The surface this nanobody covers is a patch of helices and loops, where charged and hydrophobic side chains lie close together. It belongs to a (2Fe-2S) ferredoxin domain-containing protein from Acidobacteriota. All the structures here are computer predictions, and each outcome is calculated from the modelled interface rather than measured.

Target sequence: MTRPEKLVAHILVCAHKTCLRQGARDVAKELKQCLRENDLKRRVMLTAVDCLDQCGDGPLAVVYPDGVWYGDLEVEDARRIVEEHIIEGRVVRNRVLCMMRKEDVE

Starting nanobody: QVQLQESGGGLVQPGGSLRLSCAASGTTLSNRANGWYRQAPGKERELVASIIRRDSTDYAESVEGRFTISRDNVKNTLYLQMNSLKPEDTAMYYCRDFATKSWGQGTQVTVSS

The two are predicted to dock like this:
């Protein structure tokens, strides 16, 4: 059973048809695999969601509570999100579409 | 290079307590993901406790309420306080730094009468 109070992140991955054509399924698979490899499945929730209204910029993922929106993701970027953003607290800057909180841009 | 050195293991009776330490060099533990794992004979290494940024902690069900993970950022040291120890807690205990994927050499905990 998921314990929401133990989550350090909730990653939303767009599974809308446009994002799927851009490779979102493989990105989501890699995110899940990397979380498993790092024993983070209890600490990070991964949810497939419908349209995030960012057509053309997929594959998309959003990391909460940080509020970082990622786009143009490749499979390799999934590993960077887990290893750099989740584990080390460093945003994967070259894939950022936008941030909901500007004070954490660095 | 990164080095993690565990200490504090030993032989203890059921119901007893131990405090494990993991001194780190070549990496900084603060504000990152770190954990304690254990491996009993014939079993796979399992995550026992983790501490992630902003000091969010979590524990395996088998140890929750009995074990406490913490870290001292000044000493760059990760701790595992183990209370109410049981024979099934007998294992080699390892410290891990998730960022560098580094392991210590381990410290043996044996709970036996």
């Amino acid at each position: 059973m998921t314990r929401p109070e133990k989550l350090v992140a909730h990653i939303l991955v767009c599974a809308h048809k446009t994002c799927l054509r851009q490779g979102a399924r493989d990105v989501a698979k890699e995110l899940k695999q990397c979380l498993r490899e790092n024993d983070l499945k209890r600490r990070v929730m991964l949810t497939a969601v419908d349209c995030l209204d960012q057509c053309g910029d997929g594959p998309l993922a959003v990391v909460y509570p940080d509020g970082v929106w990622y786009g143009d993701l490749e499979v390799e970027d999934a590993r960077r999100i887990v290893e750099e953003h989740i584990i080390e607290g460093r945003v994967v800057r070259n894939r950022v579409l936008c941030m909901m909180r500007k004070e954490d841009v660095e | 290079q990164v080095q993690l050195q565990e200490s504090g293991g030993g032989l203890v009776q059921p119901g007893g307590s131990l405090r494990l330490s993991c001194a780190a060099s070549g990496t900084t533990l603060s504000n990152r993901a770190n954990g304690w794992y254990r491996q009993a004979p014939g079993k796979e290494r399992e995550l026992v406790a983790s501490i992630i940024r902003r000091d969010s902690t979590d524990y395996a069900e088998s140890v929750e309420g009995r074990f406490t993970i913490s870290r001292d950022n000044v000493k760059n040291t990760l701790y595992l306080q183990m209370n109410s120890l049981k024979p099934e807690d007998t294992a080699m205990y390892y410290c891990r730094d998730f960022a560098t994927k580094s392991w210590g050499q381990g410290t043996q905990v044996t709970v036996s009468s």

Residues are numbered sequentially along each chain, not by an antibody scheme. Each step makes one mutation in the binder and compares it with the reference, the best design so far, which at first is the starting nanobody.

Problem: Step 1 makes Phe98Ile in CDR3. What happens when an aromatic ring becomes a branched aliphatic chain?

Solution: Computed binding goes down. Phe98 only grazes the target's Asn38, Leu40 and Ile87, whereas isoleucine settles against Asn38 alone. The binder's Arg32 gains a salt bridge to target Glu88, but the ring's broader reach may be worth more.

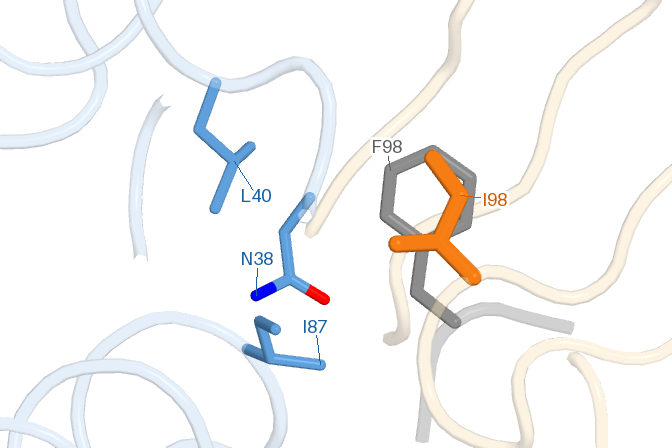
Phe98Ile beside Asn38, Leu40 and Ile87, with the old side chain gray, the new one orange and target residues blue. Dashes in these pictures mark polar contacts in a single prediction; the text counts only contacts that most of the models share.

Problem: Step 2 lengthens an acid in CDR2. How does Asp58Glu fare?

Solution: The calculation disfavors it. Asp58 lies against the target's Lys6 and Arg43 and forms a salt bridge with Arg42. Glutamate pairs with both arginines but leaves Lys6. The binder's Tyr59 also loses its backbone hydrogen bond to Arg42, and its Arg54 comes near the like charge of target Arg101. The extra length may fit less well.

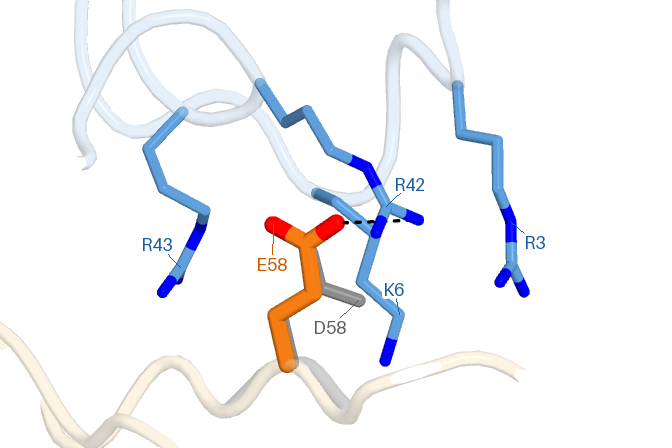
Asp58Glu with the target's Arg3, Lys6, Arg42 and Arg43.

Problem: Step 3 tries Ser56Leu in CDR2. What does trading a hydroxyl for a hydrophobic group do?

Solution: It is expected to reduce affinity. Ser56 hydrogen-bonds to target Arg43 through both backbone and side chain. Leucine keeps the backbone bond and meets target Val8, while the binder's Arg53 gains contacts with Val8 and the backbone of Ile86. These apparently do not repay the lost hydroxyl.

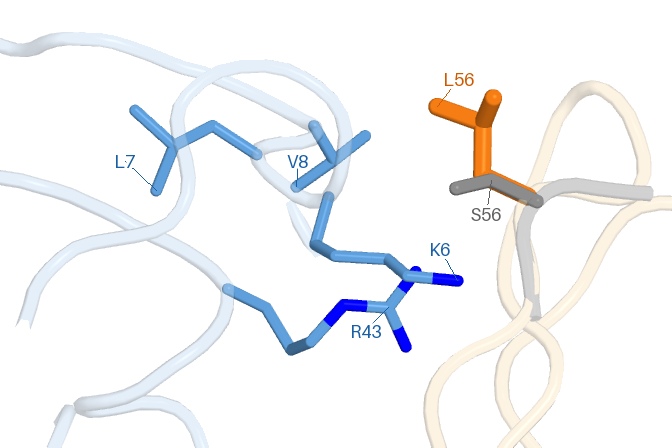
Ser56Leu near the target's Lys6, Leu7, Val8 and Arg43.

Problem: Step 4 enlarges a CDR3 residue. What is the effect of Ala99Leu?

Solution: The mutation is predicted to destabilize the complex. Both side chains rest against target Glu88, so the contacts do not explain the decline, though the added bulk finds no new partner.

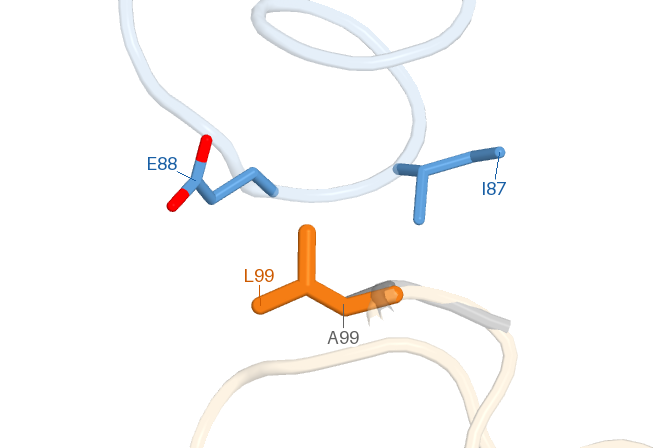
Ala99Leu next to the target's Ile87 and Glu88.

Problem: Step 5 puts a small, neutral, polar residue in CDR2. What follows from Asp58Ser?

Solution: Computed binding drops sharply, and the binder can no longer be placed reliably. Serine cannot replace the salt bridge to target Arg42, which suggests that negative charge matters beside this basic cluster.

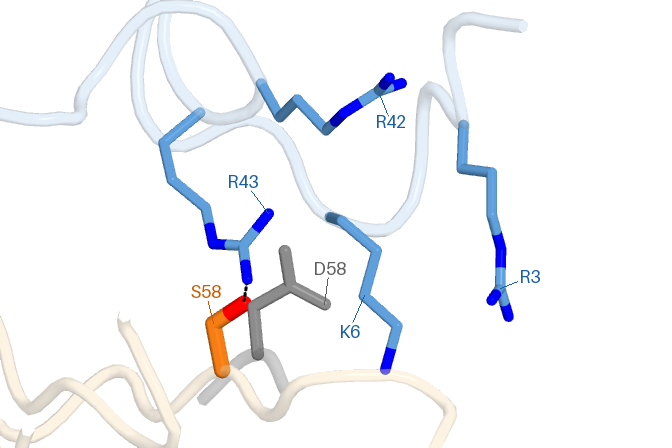
Asp58Ser among the target's Arg3, Lys6, Arg42 and Arg43.

Problem: Step 6 offers CDR3 a smaller, more polar ring. How does Phe98His compare?

Solution: Affinity is expected to fall. Histidine presses against the target's Asn38 and Ile87 but misses Leu40, and the binder's Tyr59 loses its backbone bond to target Arg42. A polar ring may be a poorer partner for this partly hydrophobic spot.

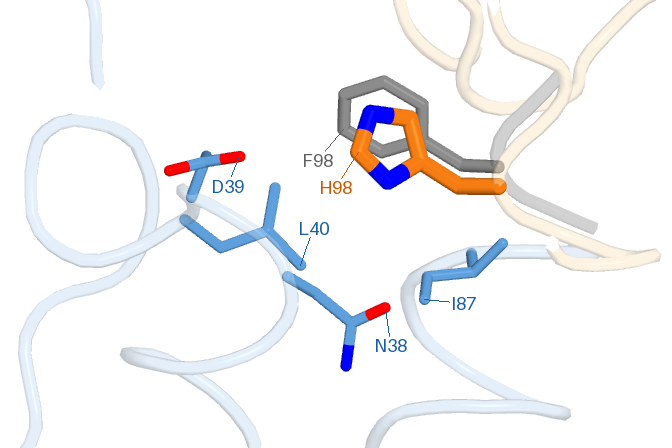
Phe98His with the target's Asn38, Asp39, Leu40 and Ile87.

Problem: Step 7 removes a CDR2 side chain altogether. What does Ile52Gly do?

Solution: It is strongly disfavored by the calculation, which finds no dependable binding arrangement. Ile52 sits against the target's Val8 and Arg43, whose long hydrocarbon stem can serve as a packing surface. Glycine probably leaves a gap and loosens the loop.

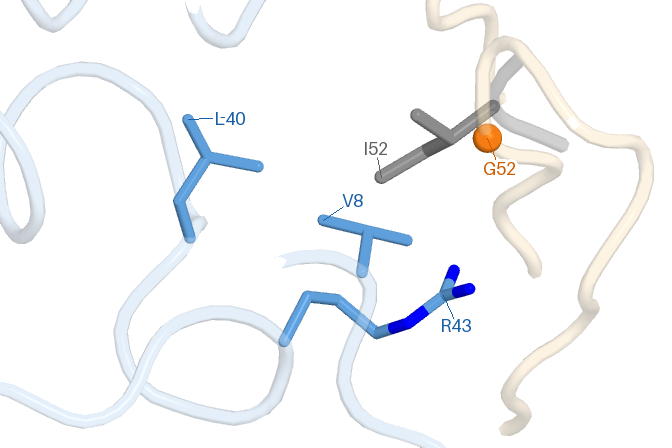
Ile52Gly beside the target's Val8, Leu40 and Arg43.

Problem: Step 8 brings a short hydrophobic residue to CDR3. What is predicted for Phe98Val?

Solution: The complex is predicted to be greatly destabilized, and its geometry becomes uncertain. Valine is presumably too short to span the target's Asn38, Leu40 and Ile87. Even light contacts like those of Phe98 may matter.

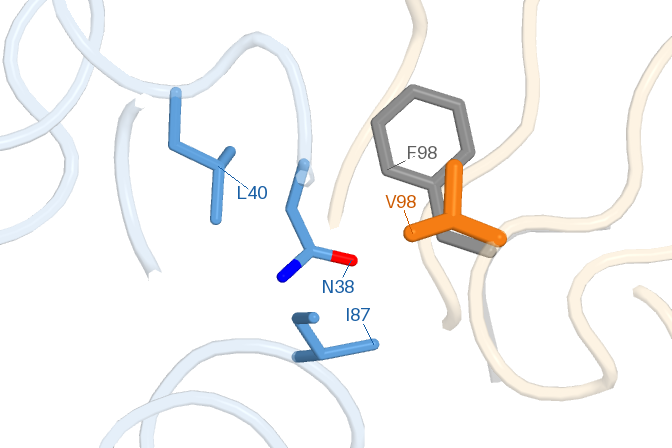
Phe98Val near the target's Asn38, Leu40 and Ile87.

Problem: Step 9 introduces an aromatic ring into CDR2. How is Ile52Tyr received?

Solution: Computed binding goes far down, with no trustworthy model of the complex. The space by the target's Val8 and Arg43 may be too tight for a rigid ring with a polar tip. Together with glycine, this suggests both a lower and an upper size limit.

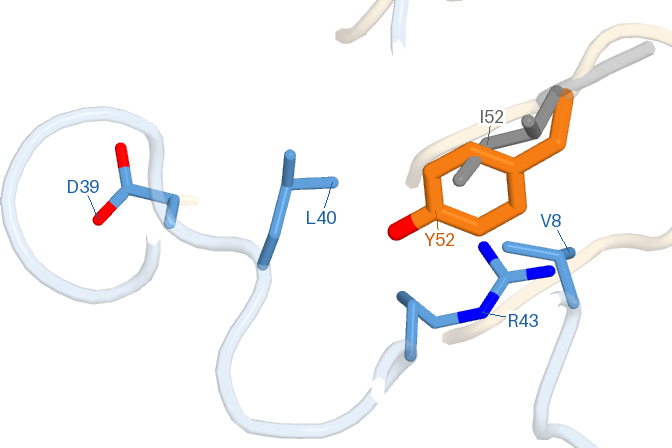
Ile52Tyr, laid onto the earlier design's pose, with the target's Val8, Asp39, Leu40 and Arg43.

Problem: Step 10 tests a flexible hydrophobic chain in CDR2. What comes of Ser56Met?

Solution: The calculation prefers the reference. Like leucine, methionine reaches target Val8 and retains the backbone bond to Arg43, but gives up the side-chain bond. The binder's Arg54 gains a hydrogen bond to the backbone of target Asp104. Both replacements point to the value of serine's hydroxyl.

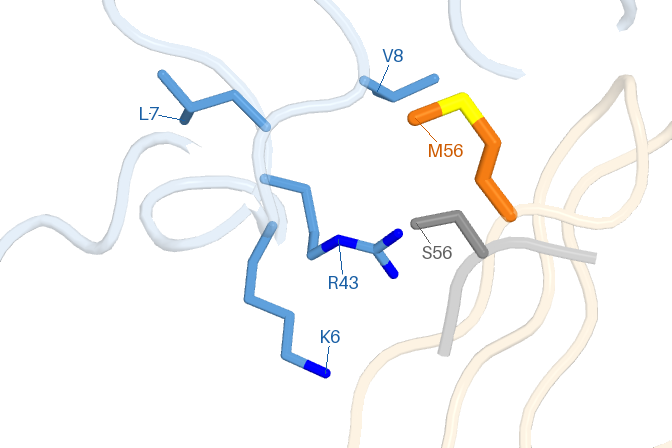
Ser56Met with the target's Lys6, Leu7, Val8 and Arg43.

Problem: Step 11 exchanges an acid for an aromatic residue in CDR2. Where does Asp58Tyr lead?

Solution: A large loss of affinity is expected, and the docking is unreliable. Tyrosine can stack against arginine in principle, but it is bulky and lacks the charge that pairs Asp58 with target Arg42.

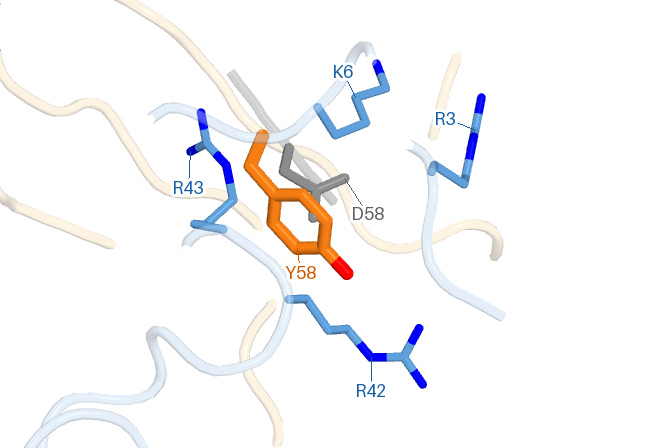
Asp58Tyr near the target's Arg3, Lys6, Arg42 and Arg43.

Problem: Step 12 trims one carbon from a CDR2 side chain. What does Ile52Val change?

Solution: Computed binding goes up, and this design becomes the reference. Valine keeps the contacts with the target's Val8 and Arg43. The binder's Ala33 gains a backbone-to-backbone hydrogen bond with target Ile87, and its Arg53 now meets Val8 and bonds to the backbone of Ile86, although Tyr59 loses its bond to target Arg42. The gain may come from how the neighboring loops settle.

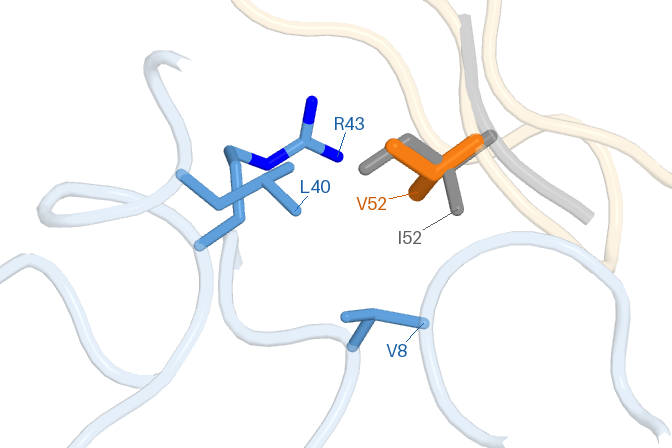
Ile52Val against the target's Val8, Leu40 and Arg43.

Problem: Step 13 takes a positive charge out of CDR2. What is the outcome of Arg53Met?

Solution: It is predicted to stabilize the complex and joins Val52 in the reference. Arg53 touches the target's Val8 and Gly89, forms a salt bridge with Asp66 and bonds to the backbone of Ile86. Methionine gives up those polar links and nestles against Val8 and Ile86.

Elsewhere, the binder's Arg32 and Ala33 close onto the target's Glu88 and Ile87, and binder Glu64 pairs with target Lys6. Binder Thr57 loses its backbone bond to Lys6, and binder Lys101 its salt bridge to target Glu83. Hydrophobic packing seems to suit this spot better than a charge, which is costly to strip of water.

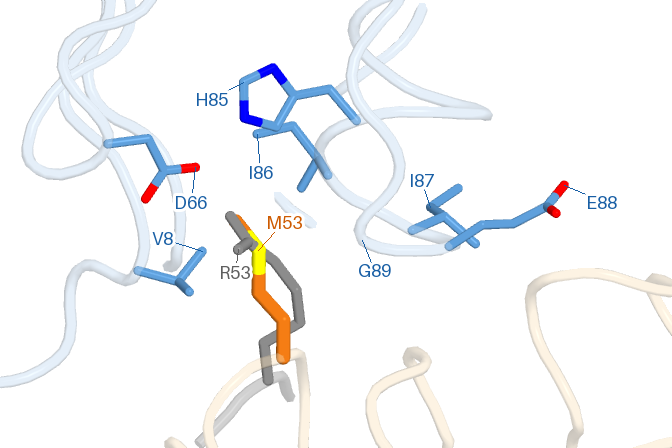
Arg53Met with the target's Val8, Asp66, His85, Ile86, Ile87, Glu88 and Gly89.

Problem: Step 14 places a positive charge in CDR3. How does Phe98Lys turn out?

Solution: The calculation heavily disfavors it. In the current reference, Phe98 rests on target Leu40. Lysine instead hydrogen-bonds to the backbone of target Asn38, apparently a poor exchange. None of the replacements tried here retains contact with Leu40 in a reliable model.

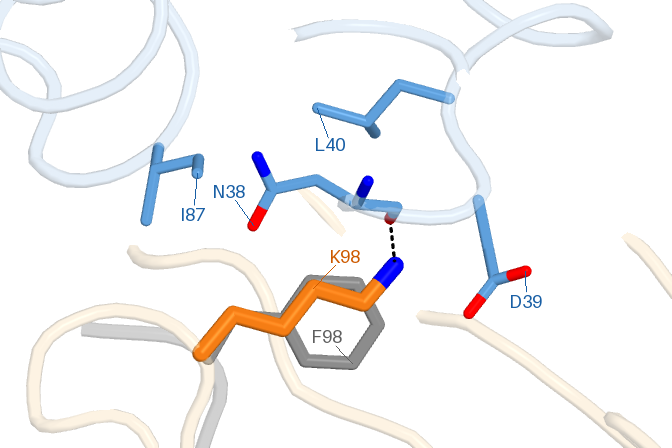
Phe98Lys beside the target's Asn38, Asp39, Leu40 and Ile87.

Problem: Step 15 swaps an acid for an amide in CDR2. What does Asp58Gln bring?

Solution: Computed binding falls steeply, and the model gives no convincing placement. Asp58 now forms salt bridges with the target's Lys6 and Arg42, which glutamine cannot do. The similarly sized glutamate costs less in step 2, albeit in an earlier reference, so charge is the likely requirement.

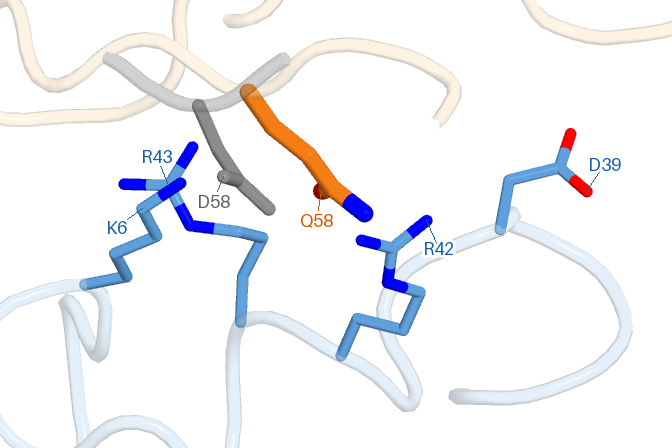
Asp58Gln with the target's Lys6, Asp39, Arg42 and Arg43.

Problem: Step 16 lengthens a polar residue in CDR2. How does Thr57Gln perform?

Solution: This mutation is expected to reduce affinity. Thr57 only brushes the target's Lys6 and Arg43, while Gln57 restores a backbone hydrogen bond to Lys6. The contacts leave the loss unexplained.

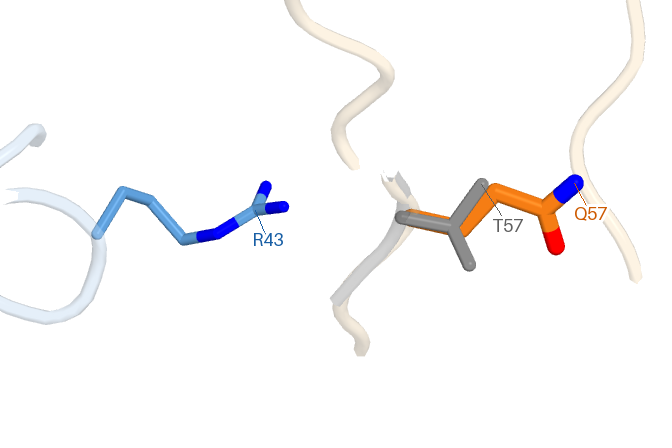
Thr57Gln near the target's Arg43.

Problem: Step 17 makes a CDR2 side chain longer and moves its branch outward. What results from Val52Leu?

Solution: It is expected to enhance affinity and is carried into the reference. Leucine holds on to the target's Val8 and Arg43 and also reaches Leu40. The binder's Met53 gains contact with target Gly89, and its Ser56 with Val8. Since isoleucine is the same size yet trails valine in step 12, shape probably matters as well as volume.

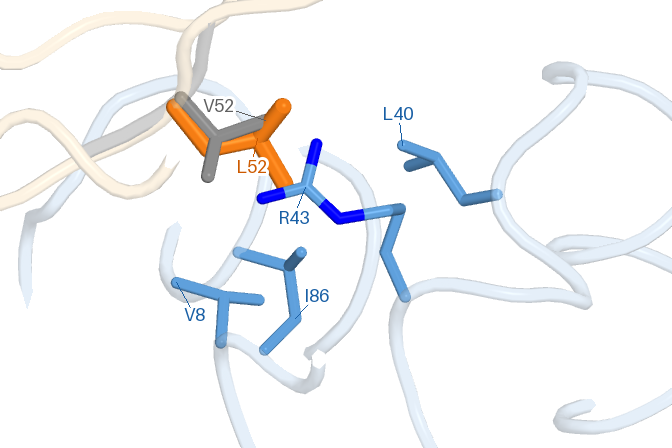
Val52Leu among the target's Val8, Leu40, Arg43 and Ile86.

Problem: Step 18 moves a CDR2 hydroxyl onto a large ring. What happens with Ser50Tyr?

Solution: It is predicted to destabilize the complex severely. Ser50 hydrogen-bonds to target Arg43. Tyrosine instead bonds to the backbone of target Asp39 and lies against Asp39, Leu40 and Arg43. The binder's Asp58 gains a salt bridge to Arg43, and its Phe98 meets the target's Asn38 and Ile87. However, binder Met53 leaves Gly89, and Ser56 loses both Val8 and its backbone bond to Arg43. The ring seems to pry CDR2 out of place.

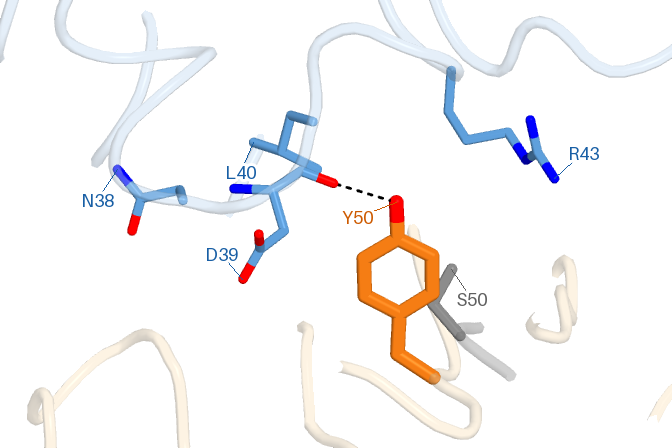
Ser50Tyr with the target's Asn38, Asp39, Leu40 and Arg43.

The best design overall is Ile52Leu/Arg53Met. Its computed binding is far above that of the start, and its interface is predicted with confidence.

Final nanobody: QVQLQESGGGLVQPGGSLRLSCAASGTTLSNRANGWYRQAPGKERELVASILMRDSTDYAESVEGRFTISRDNVKNTLYLQMNSLKPEDTAMYYCRDFATKSWGQGTQVTVSS

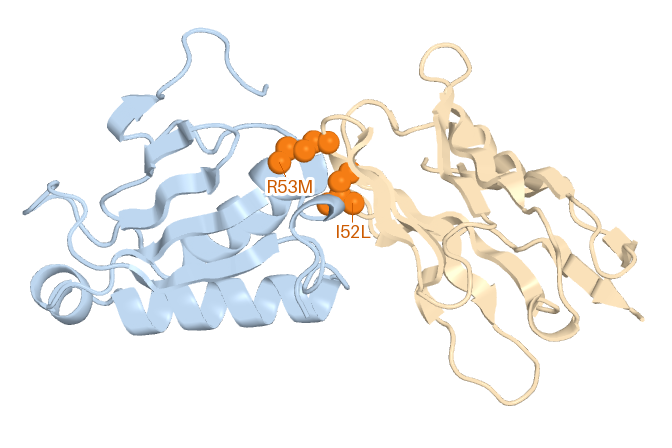
The whole final complex, with the target pale blue, the binder pale orange and the side chains that differ from the start as orange spheres.

For this target, the predictions favor a hydrophobic center in CDR2 with polar contacts around it. Binder position 52 suits a medium aliphatic side chain, best of all leucine, against the target's Val8, Leu40 and Arg43. Position 53 favors methionine over arginine, lying along Val8, His85, Ile86 and Gly89. Small serines at 50 and 56 hydrogen-bond to Arg43, and a short acid at 58 pairs with Arg42.

Around this center, the model has binder Arg54 paired with target Asp66, Glu64 with Arg3 and Lys6, Tyr37 bonded to Asp39, and Ala33 to the backbone of Ile87, though none of these binder residues is varied. The calculation prefers keeping the binder's Thr57, Phe98 and Ala99. Above all, it disfavors losing the charge at 58, glycine or tyrosine at 52, tyrosine at 50, and valine or lysine at 98.